The starting design is an antibody Fv that sits against NrdH-redoxin from Bacillaceae, using loops from both its heavy chain (HC) and light chain (LC). All structures and binding effects here are computed, so experiments might show something different.

Target sequence: MDKEITLYGSDSCIYCSRAKEWLEKHQLEFIYKDISDETNMKEFDGYNVFGVPLAVIENKETNEVTMLNGFSPNKYEKEFL

Starting design: VH: EVQLQQSGAELVKPGASVKLSCTASGFTLTDYWIHWVKQRPEKGLEWIGRIPVKPGWPKYDPKFQDKATITADTSSNTAYLQLSSLTSEDTAVYYCAGGNGTGFHYWGQGTTLTVSS VL: DIQMTQSPASLSASVGETVTITCRASGNVDVDVAWYQQKQGKSPQLLVYNTDELADGVPSRFSGSGSGTQYSLKINSLQPEDFGSYYCQHLFLLPLTFGGGTKLEIK

Predicted complex (target, then binder):
């Protein structure tokens, strides 16, 4: 798999849980980073995006970085399937 | 039924501060973050900033960073917008809205703020 | 900051016509675009999110499209209740910004 997926989220966020569950259901490996942790929050702030969930996808072959704001099954299917 | 209920109209003098409120019912604020939006008569919509109710740290448009303070109280499902050092440019309708990164799905009814000598 | 340039600023059309409103982003917003309707004296209401997904309860005569920097809202078979103001918004990077609005008047 040539993409690395990092999901920034919060346990109090149902859409973050839905994003996590969607990735698990489709057997996609990802790194989960809870923004209640200060280090993770600092990383998240650096992306200057709306909020969580945030999926950050790095293509290891091209070094391209893509961000997906929020959770939508349609967005995720389009990016990952 | 989902609702965002905002506090009533305010008439204040220049130089004062005001604190507007937005109370959610019918959903938890953990599902939707609260945004504040300014609309002056015959003007467009301006995003002020937003706060997740939990963990509760706001972000702002830089234009409002020294004007606005956004806070939230999870125990009452309420978000607040405080505006300081009021001038006539702050006269507007202020909306709260519930958004989740795809759009602002729920809107309060708006609070009219009038700043007048 | 990404700006949304919305056109036209005003539009007159008859009931039954099809109209299209456009927004141009000053940078890529990667389909993170929403459209709102605001009737006079009322709060805005979400019509479309993620460029082409209809919000609950929105009639199928509304549709959205676009990619990159170009986005459109189309209203088929215009109804009397559709007059009002329309706004696009990007939700890609902070600050979030709205288009300048389109006032749709019924002839």
């Amino acid at each position: 798999m040539d993409k690395e997926i990092t999901l920034y989220g919060s346990d109090s966020c149902i859409y973050c849980s839905r994003a996590k569950e969607w990735l698990e259901k489709h057997q996609l490996e990802f790194i989960y980073k809870d923004i209640s942790d200060e280090t993770n929050m600092k990383e998240f702030d650096g992306y200057n995006v709306f909020g969580v969930p945030l999926a950050v996808i790095e293509n290891k072959e091209t070094n391209e970085v893509t961000m997906l704001n929020g959770f939508s099954p349609n967005k995720y299917e389009k990016e990952f399937l | 039924e989902v609702q965002l209920q905002q506090s009533g109209a305010e008439l204040v003098k220049p130089g004062a501060s005001v604190k507007l409120s937005c109370t959610a019912s019918g959903f938890t604020l953990t599902d939707y973050w609260i945004h504040w939006v300014k609309q002056r008569p015959e003007k467009g919509l301006e995003w002020i900033g937003r706060i997740p109710v939990k963990p509760g740290w706001p972000k702002y448009d830089p234009k409002f960073q020294d004007k606005a303070t956004i806070t939230a109280d999870t125990s009452s499902n309420t978000a607040y917008l405080q505006l300081s050092s009021l001038t006539s440019e702050d006269t507007a309708v202020y909306y709260c809205a519930g958004g989740n990164g795809t759009g602002f799905h729920y809107w309060g009814q708006g609070t009219t703020l009038t700043v007048s000598s | 900051d990404i700006q949304m340039t919305q056109s036209p600023a005003s539009l007159s059309a008859s009931v039954g016509e099809t109209v299209t409103i456009t927004c141009r982003a000053s940078g890529n917003v990667d389909v993170d675009v929403a459209w709102y309707q605001q009737k006079q004296g009322k709060s805005p209401q979400l019509l479309v999110y993620n460029t082409d997904e209809l919000a609950d309860g929105v009639p199928s005569r509304f549709s959205g499209s676009g990619s990159g920097t170009q986005y459109s809202l189309k209203i088929n078979s215009l109804q009397p209740e559709d007059f009002g103001s329309y706004y696009c918004q990007h939700l890609f990077l902070l600050p979030l910004t709205f288009g300048g609005g389109t006032k749709l008047e019924i002839k």

Numbering runs sequentially along each chain. Binder residues are marked HC or LC, and unmarked residues belong to the target.

The interface centres on Phe50, a target loop residue surrounded by HC Trp33, HC His35, LC Leu94 and LC Leu96, with HC Arg50 hydrogen-bonding to its backbone. Salt bridges join HC Lys59 to Asp45 and LC Asp32 to Lys75, while HC Tyr32 and HC Asn100 rest against Tyr15.

## Variant 1

What do HC K59V, G99D and G101A do together? Predicted binding is weaker, so the starting design stays. HC Asp99 lies closer against Phe50, but HC Val59 cannot keep the salt bridge to Asp45, and hydrogen bonds to Ser12 and Tyr15 disappear. Losing a charge pair and placing a carboxylate beside an aromatic ring may both be costly.

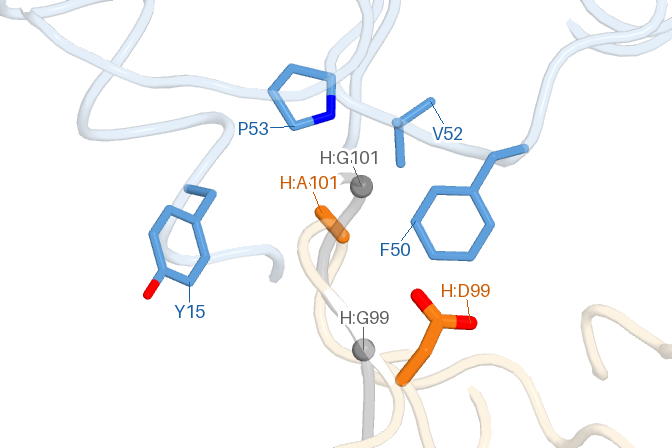
HC G101A and G99D are shown with Tyr15, Phe50, Val52 and Pro53, with old side chains gray, new ones orange and target residues blue. In every panel, a dashed line is a polar contact in that particular model; the text counts only contacts that most of the models share.

## Variant 2

How do HC W33F, HC N100W and LC L93T fare? They are predicted to be tolerated, with no clear gain, and are not kept. HC Phe33 trades Phe50 and Val52 for Ile35, Met41 and Phe44, HC Trp100 adds Cys13 and Val52, and LC Thr93 stays peripheral. Lost hydrogen bonds to Ser12 and Tyr15 may offset the new packing.

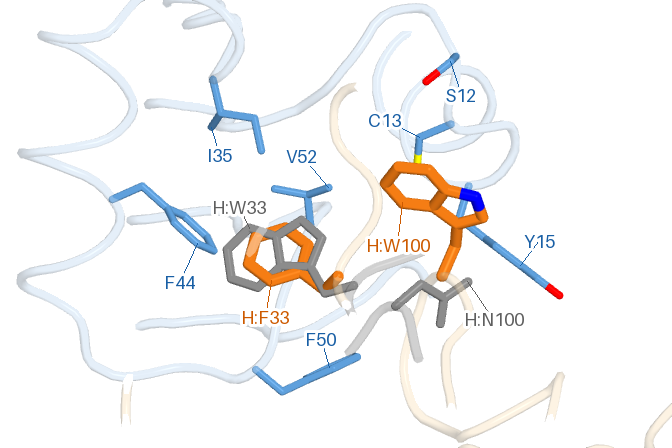
HC W33F and N100W appear near Cys13, Tyr15, Ile35 and Phe44, with the old binder laid onto the new pose.

## Variant 3

What happens with LC L91V alone? The swap is predicted to improve binding, making this the best design so far. Valine keeps leucine's backbone hydrogen bond to Asn69 and also nestles against Phe50. Elsewhere, HC Arg50 bonds to the Val49 backbone and HC Thr102 meets Gly70. The shorter hydrophobic side chain may let the surfaces settle closer.

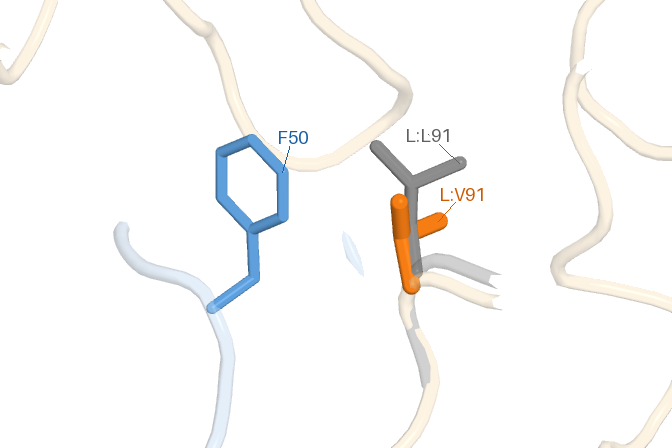
LC L91V is shown beside Phe50.

## Variant 4

What is the effect of HC G101F? The predicted effect is negative, and glycine stays. Where glycine only grazes the target, the ring contacts Tyr15, Phe50, Pro53, Gly70 and Phe71. However, HC Tyr32 loses Tyr15 and HC Arg50 loses its bond to Val49, suggesting that the bulk displaces useful interactions.

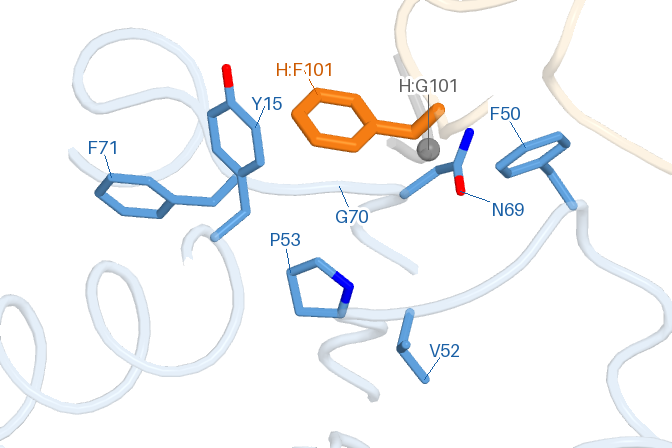
HC G101F is drawn among Tyr15, Phe50, Pro53, Gly70 and Phe71.

## Variant 5

How does the design respond to HC W57N, HC G103K and LC D32N? The set is predicted to impair binding and is dropped. HC Asn57 keeps the Met41 contact and adds a hydrogen bond to Asp45, while HC Lys103 finds no firm partner. LC Asn32 loses Asn69 and reduces the Lys75 salt bridge to a hydrogen bond. Any of these swaps could be responsible.

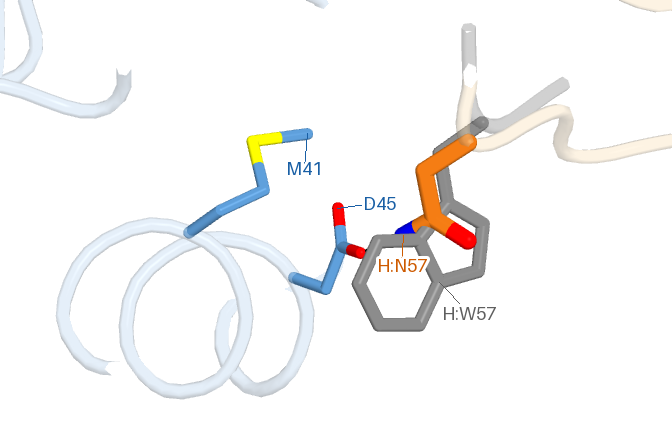
HC W57N appears with Met41 and Asp45.

## Variant 6

What follows from HC R50I, HC P55G and LC V91Y? Predicted binding is far weaker, and none is kept. HC Ile50 touches Phe50 but cannot replace arginine's hydrogen bonds to the Val49 and Phe50 backbone. HC Gly55 largely lets go of Met41, as does HC Trp57, while LC Tyr91 retains valine's contacts. The combined loss of polar anchoring and helix packing is a plausible cause.

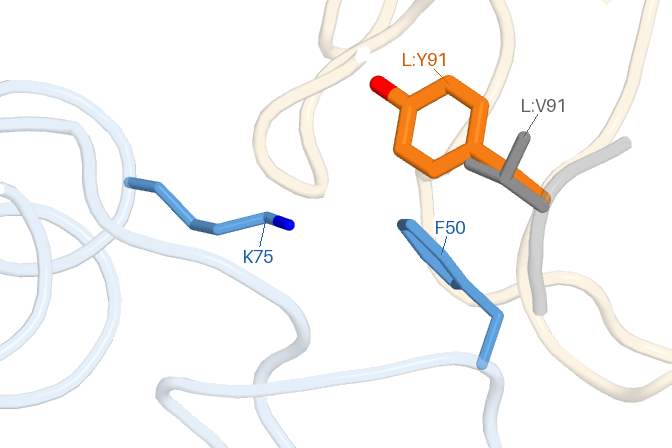
LC V91Y is shown with Phe50 and Lys75.

## Variant 7

What do HC T102S, LC D30N and LC D32S bring? They are predicted to be advantageous and join LC Val91 in the best design so far. LC Asp30 hardly reaches the target, whereas asparagine hydrogen-bonds to Lys75 and the backbone of Met67 and Asn69. Its amide can donate hydrogen bonds as well as accept them, which may suit this strand.

LC Ser32 bonds to Asn69 and Lys75 without the former salt bridge. HC Ser102 gives up Gly70, while neighbouring HC Gly101 gains a backbone bond to Val52. No swap can be credited alone.

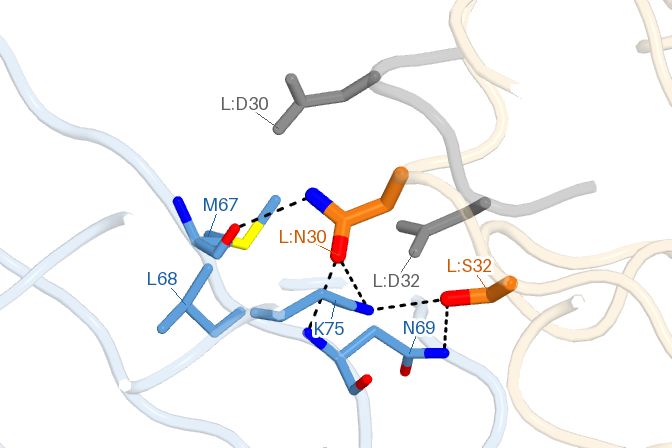
LC D30N and D32S are drawn with Met67, Leu68, Asn69 and Lys75.

## Variant 8

Does HC P55F change anything? Predicted binding is about the same, so proline stays. Phenylalanine keeps the Met41 contact and adds Glu38, while LC Asn50 slips off Ser72. The extra surface contact brings no clear net benefit here.

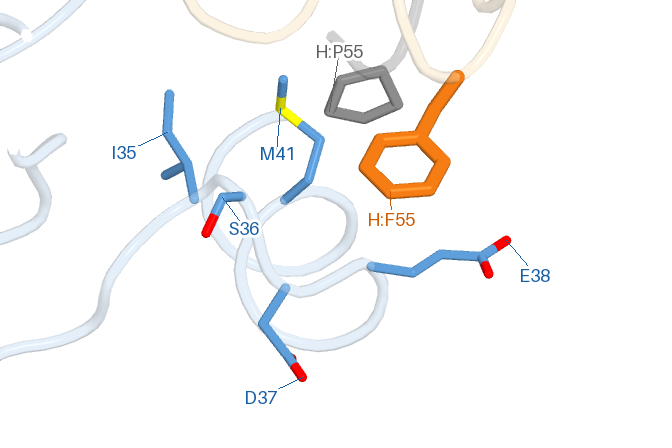
HC P55F appears beside Ile35, Ser36, Asp37, Glu38 and Met41.

## Variant 9

How do HC W33F, W57I and G99D compare with the best design so far? They are predicted to be damaging and are set aside. HC Phe33 retains tryptophan's partners, but HC Ile57 loses the broad contact with Glu38, Met41 and Lys42. HC Asp99 again presses on Phe50, and the Asp45 salt bridge goes. Reduced helix coverage and a poorly placed charge may both contribute.

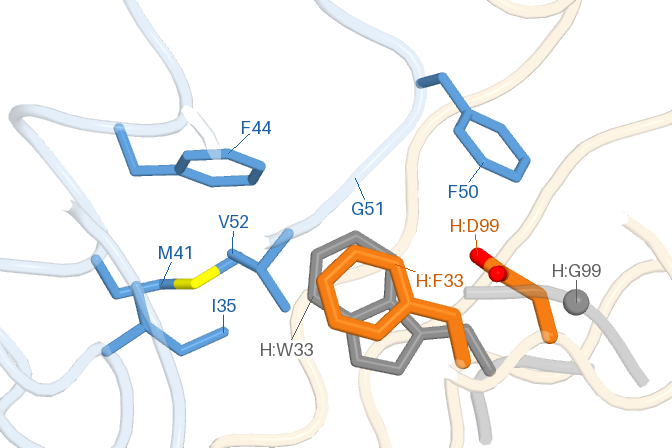
HC W33F and G99D are shown with Ile35, Met41, Phe44, Phe50 and Val52.

## Variant 10

What comes of HC T30P, LC V91S and LC L93F? The predicted effect is negative, so they are not carried forward. HC Pro30 keeps the backbone bond to Ser12, and LC Phe93 makes firmer contact with Val49 and reaches Met67. LC Ser91 still touches Phe50 but loses its bond to Asn69, and LC Asn30 releases that residue's backbone. A looser hold there may outweigh the added packing.

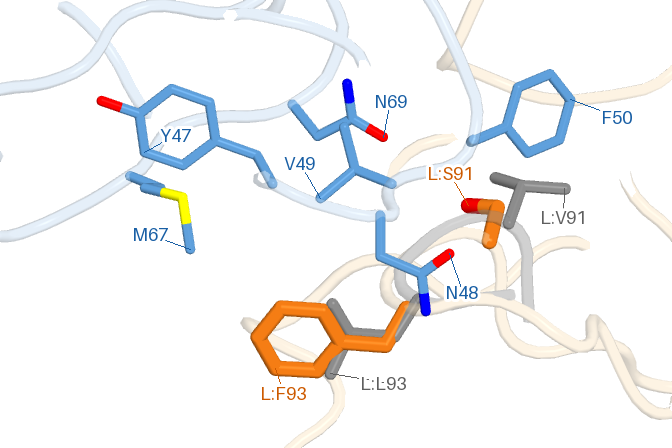
LC L93F and V91S are drawn near Val49, Phe50, Met67 and Asn69.

## Variant 11

What does LC L96F do? It is predicted to impair binding, and leucine stays. The ring reaches Val49 as well as Phe50, but LC Phe92 loses Val49 and LC Leu94 loses a hydrogen bond to Asn48. The larger side chain probably crowds its neighbours.

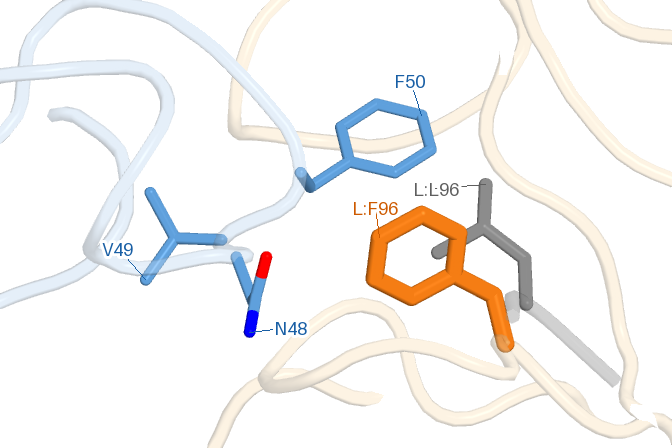
LC L96F appears with Asn48, Val49 and Phe50.

## Variant 12

How does LC L96Q fare? Predicted binding is weaker, so leucine again remains. Glutamine still lies against Phe50, and the small shifts around Asn69 do not clearly explain the result. A polar amide may be a poorer partner for the ring than leucine's hydrocarbon.

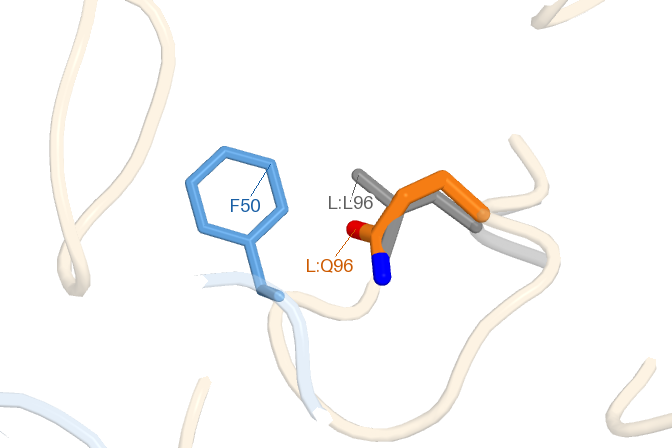
LC L96Q is shown next to Phe50.

## Variant 13

What happens with HC G101M, LC F92G and LC L93A? The set is predicted to be highly damaging and is dropped. LC Gly92 loses phenylalanine's packing against Val49, Met67 and Asn69, along with the backbone bond to Phe50. HC Met101 spreads across the target but loses the backbone bond to Val52, while LC Ala93 stays marginal. The new bulk apparently cannot make up for these losses.

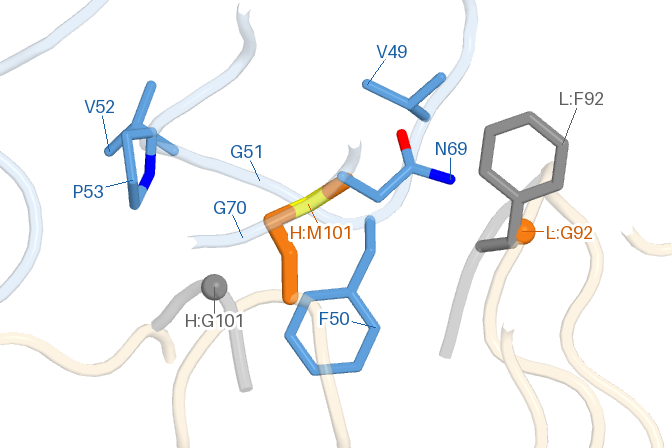
HC G101M and LC F92G are drawn with Val49, Phe50, Val52, Asn69 and Gly70.

## Variant 14

What is the effect of HC P52F, HC P55F and LC N50Q? Predicted binding is stronger, and all three enter the best design so far. Both rings keep the prolines' contact with Met41, with HC Phe52 adding Ile35 and HC Phe55 covering Ser36 to Glu38. LC Gln50 exchanges a bond to the Phe71 backbone for bonds to Lys75 and the Asn69 backbone. Since HC P55F alone is neutral, the gain probably needs at least one of the other swaps.

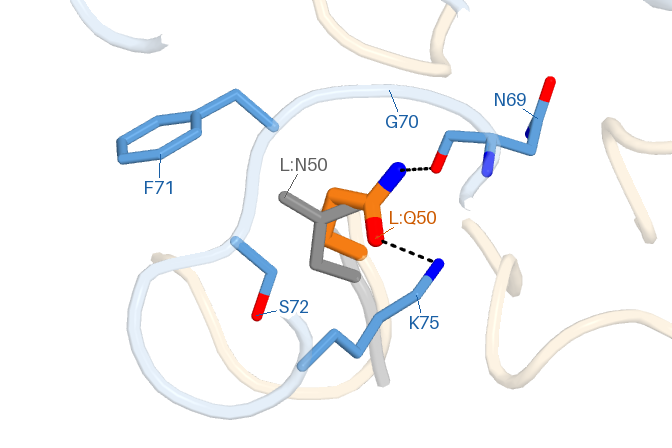
LC N50Q appears with Asn69, Gly70, Phe71, Ser72 and Lys75.

## Variant 15

What do HC G101D, S102G and F104I do together? They are predicted to impair binding and are not kept. HC Asp101 moves against Tyr15 as HC Asn100 loses it, HC Gly102 remains peripheral, and HC Ile104 still meets Phe50. The added charge or the loss of an aromatic partner for Phe50 could be responsible.

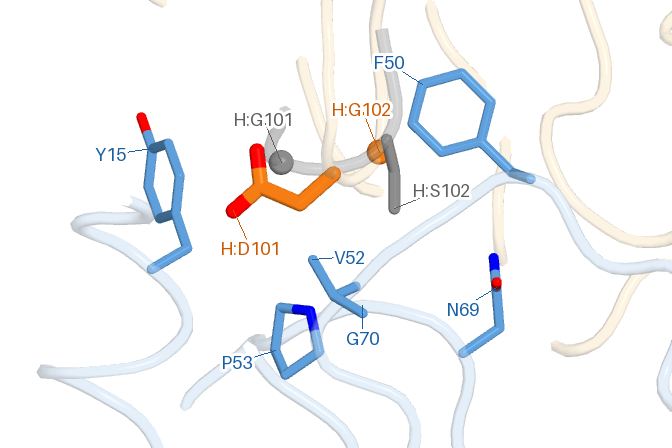
HC G101D and S102G are shown near Tyr15, Phe50, Val52, Asn69 and Gly70.

## What the predictions favor

The overall best is variant 14, whose predicted binding is far stronger than the starting design's. It carries HC P52F, P55F and T102S with LC D30N, D32S, N50Q and L91V, and its interface is modelled with confidence.

Final design: VH: EVQLQQSGAELVKPGASVKLSCTASGFTLTDYWIHWVKQRPEKGLEWIGRIFVKFGWPKYDPKFQDKATITADTSSNTAYLQLSSLTSEDTAVYYCAGGNGSGFHYWGQGTTLTVSS VL: DIQMTQSPASLSASVGETVTITCRASGNVNVSVAWYQQKQGKSPQLLVYQTDELADGVPSRFSGSGSGTQYSLKINSLQPEDFGSYYCQHVFLLPLTFGGGTKLEIK

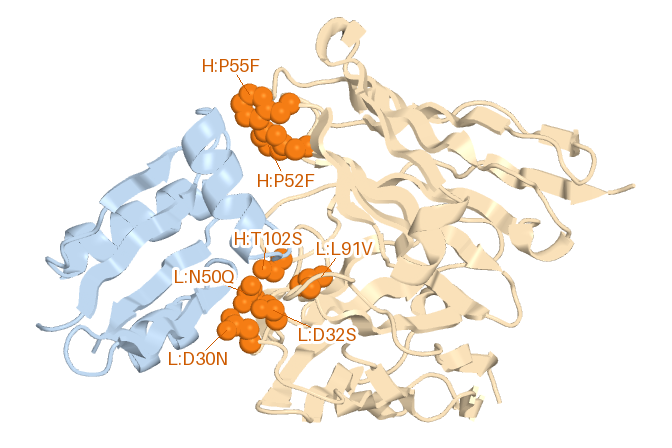
The whole final complex shows the target in pale blue and the binder in pale orange, with side chains that differ from the start as orange spheres.

The predictions favor a snug, largely hydrophobic pocket for Phe50, lined by HC His35, HC Phe104, LC Val91 and LC Leu96. HC Arg50, LC Phe92 and LC Leu94 hydrogen-bond to the backbone of the same target loop. Around Ile35 and the Met41 helix, they favor aromatic side chains at HC 33, 52, 55 and 57, with HC Lys59 pairing with Asp45. At Asn69 and Lys75, they favor the neutral hydrogen-bonding set of LC Asn30, LC Ser32 and LC Gln50.

The clearest things to avoid, each seen in a single swap, are a bulky ring at HC Gly101 and an aromatic or polar replacement for LC Leu96. Combined swaps also argue, less directly, against other replacements for HC Gly101, aspartate at HC 99, and removing HC Arg50, HC Trp57, HC Lys59 or LC Phe92. A side chain that touches more of the target can still weaken predicted binding, so it is best judged together with what its neighbours lose.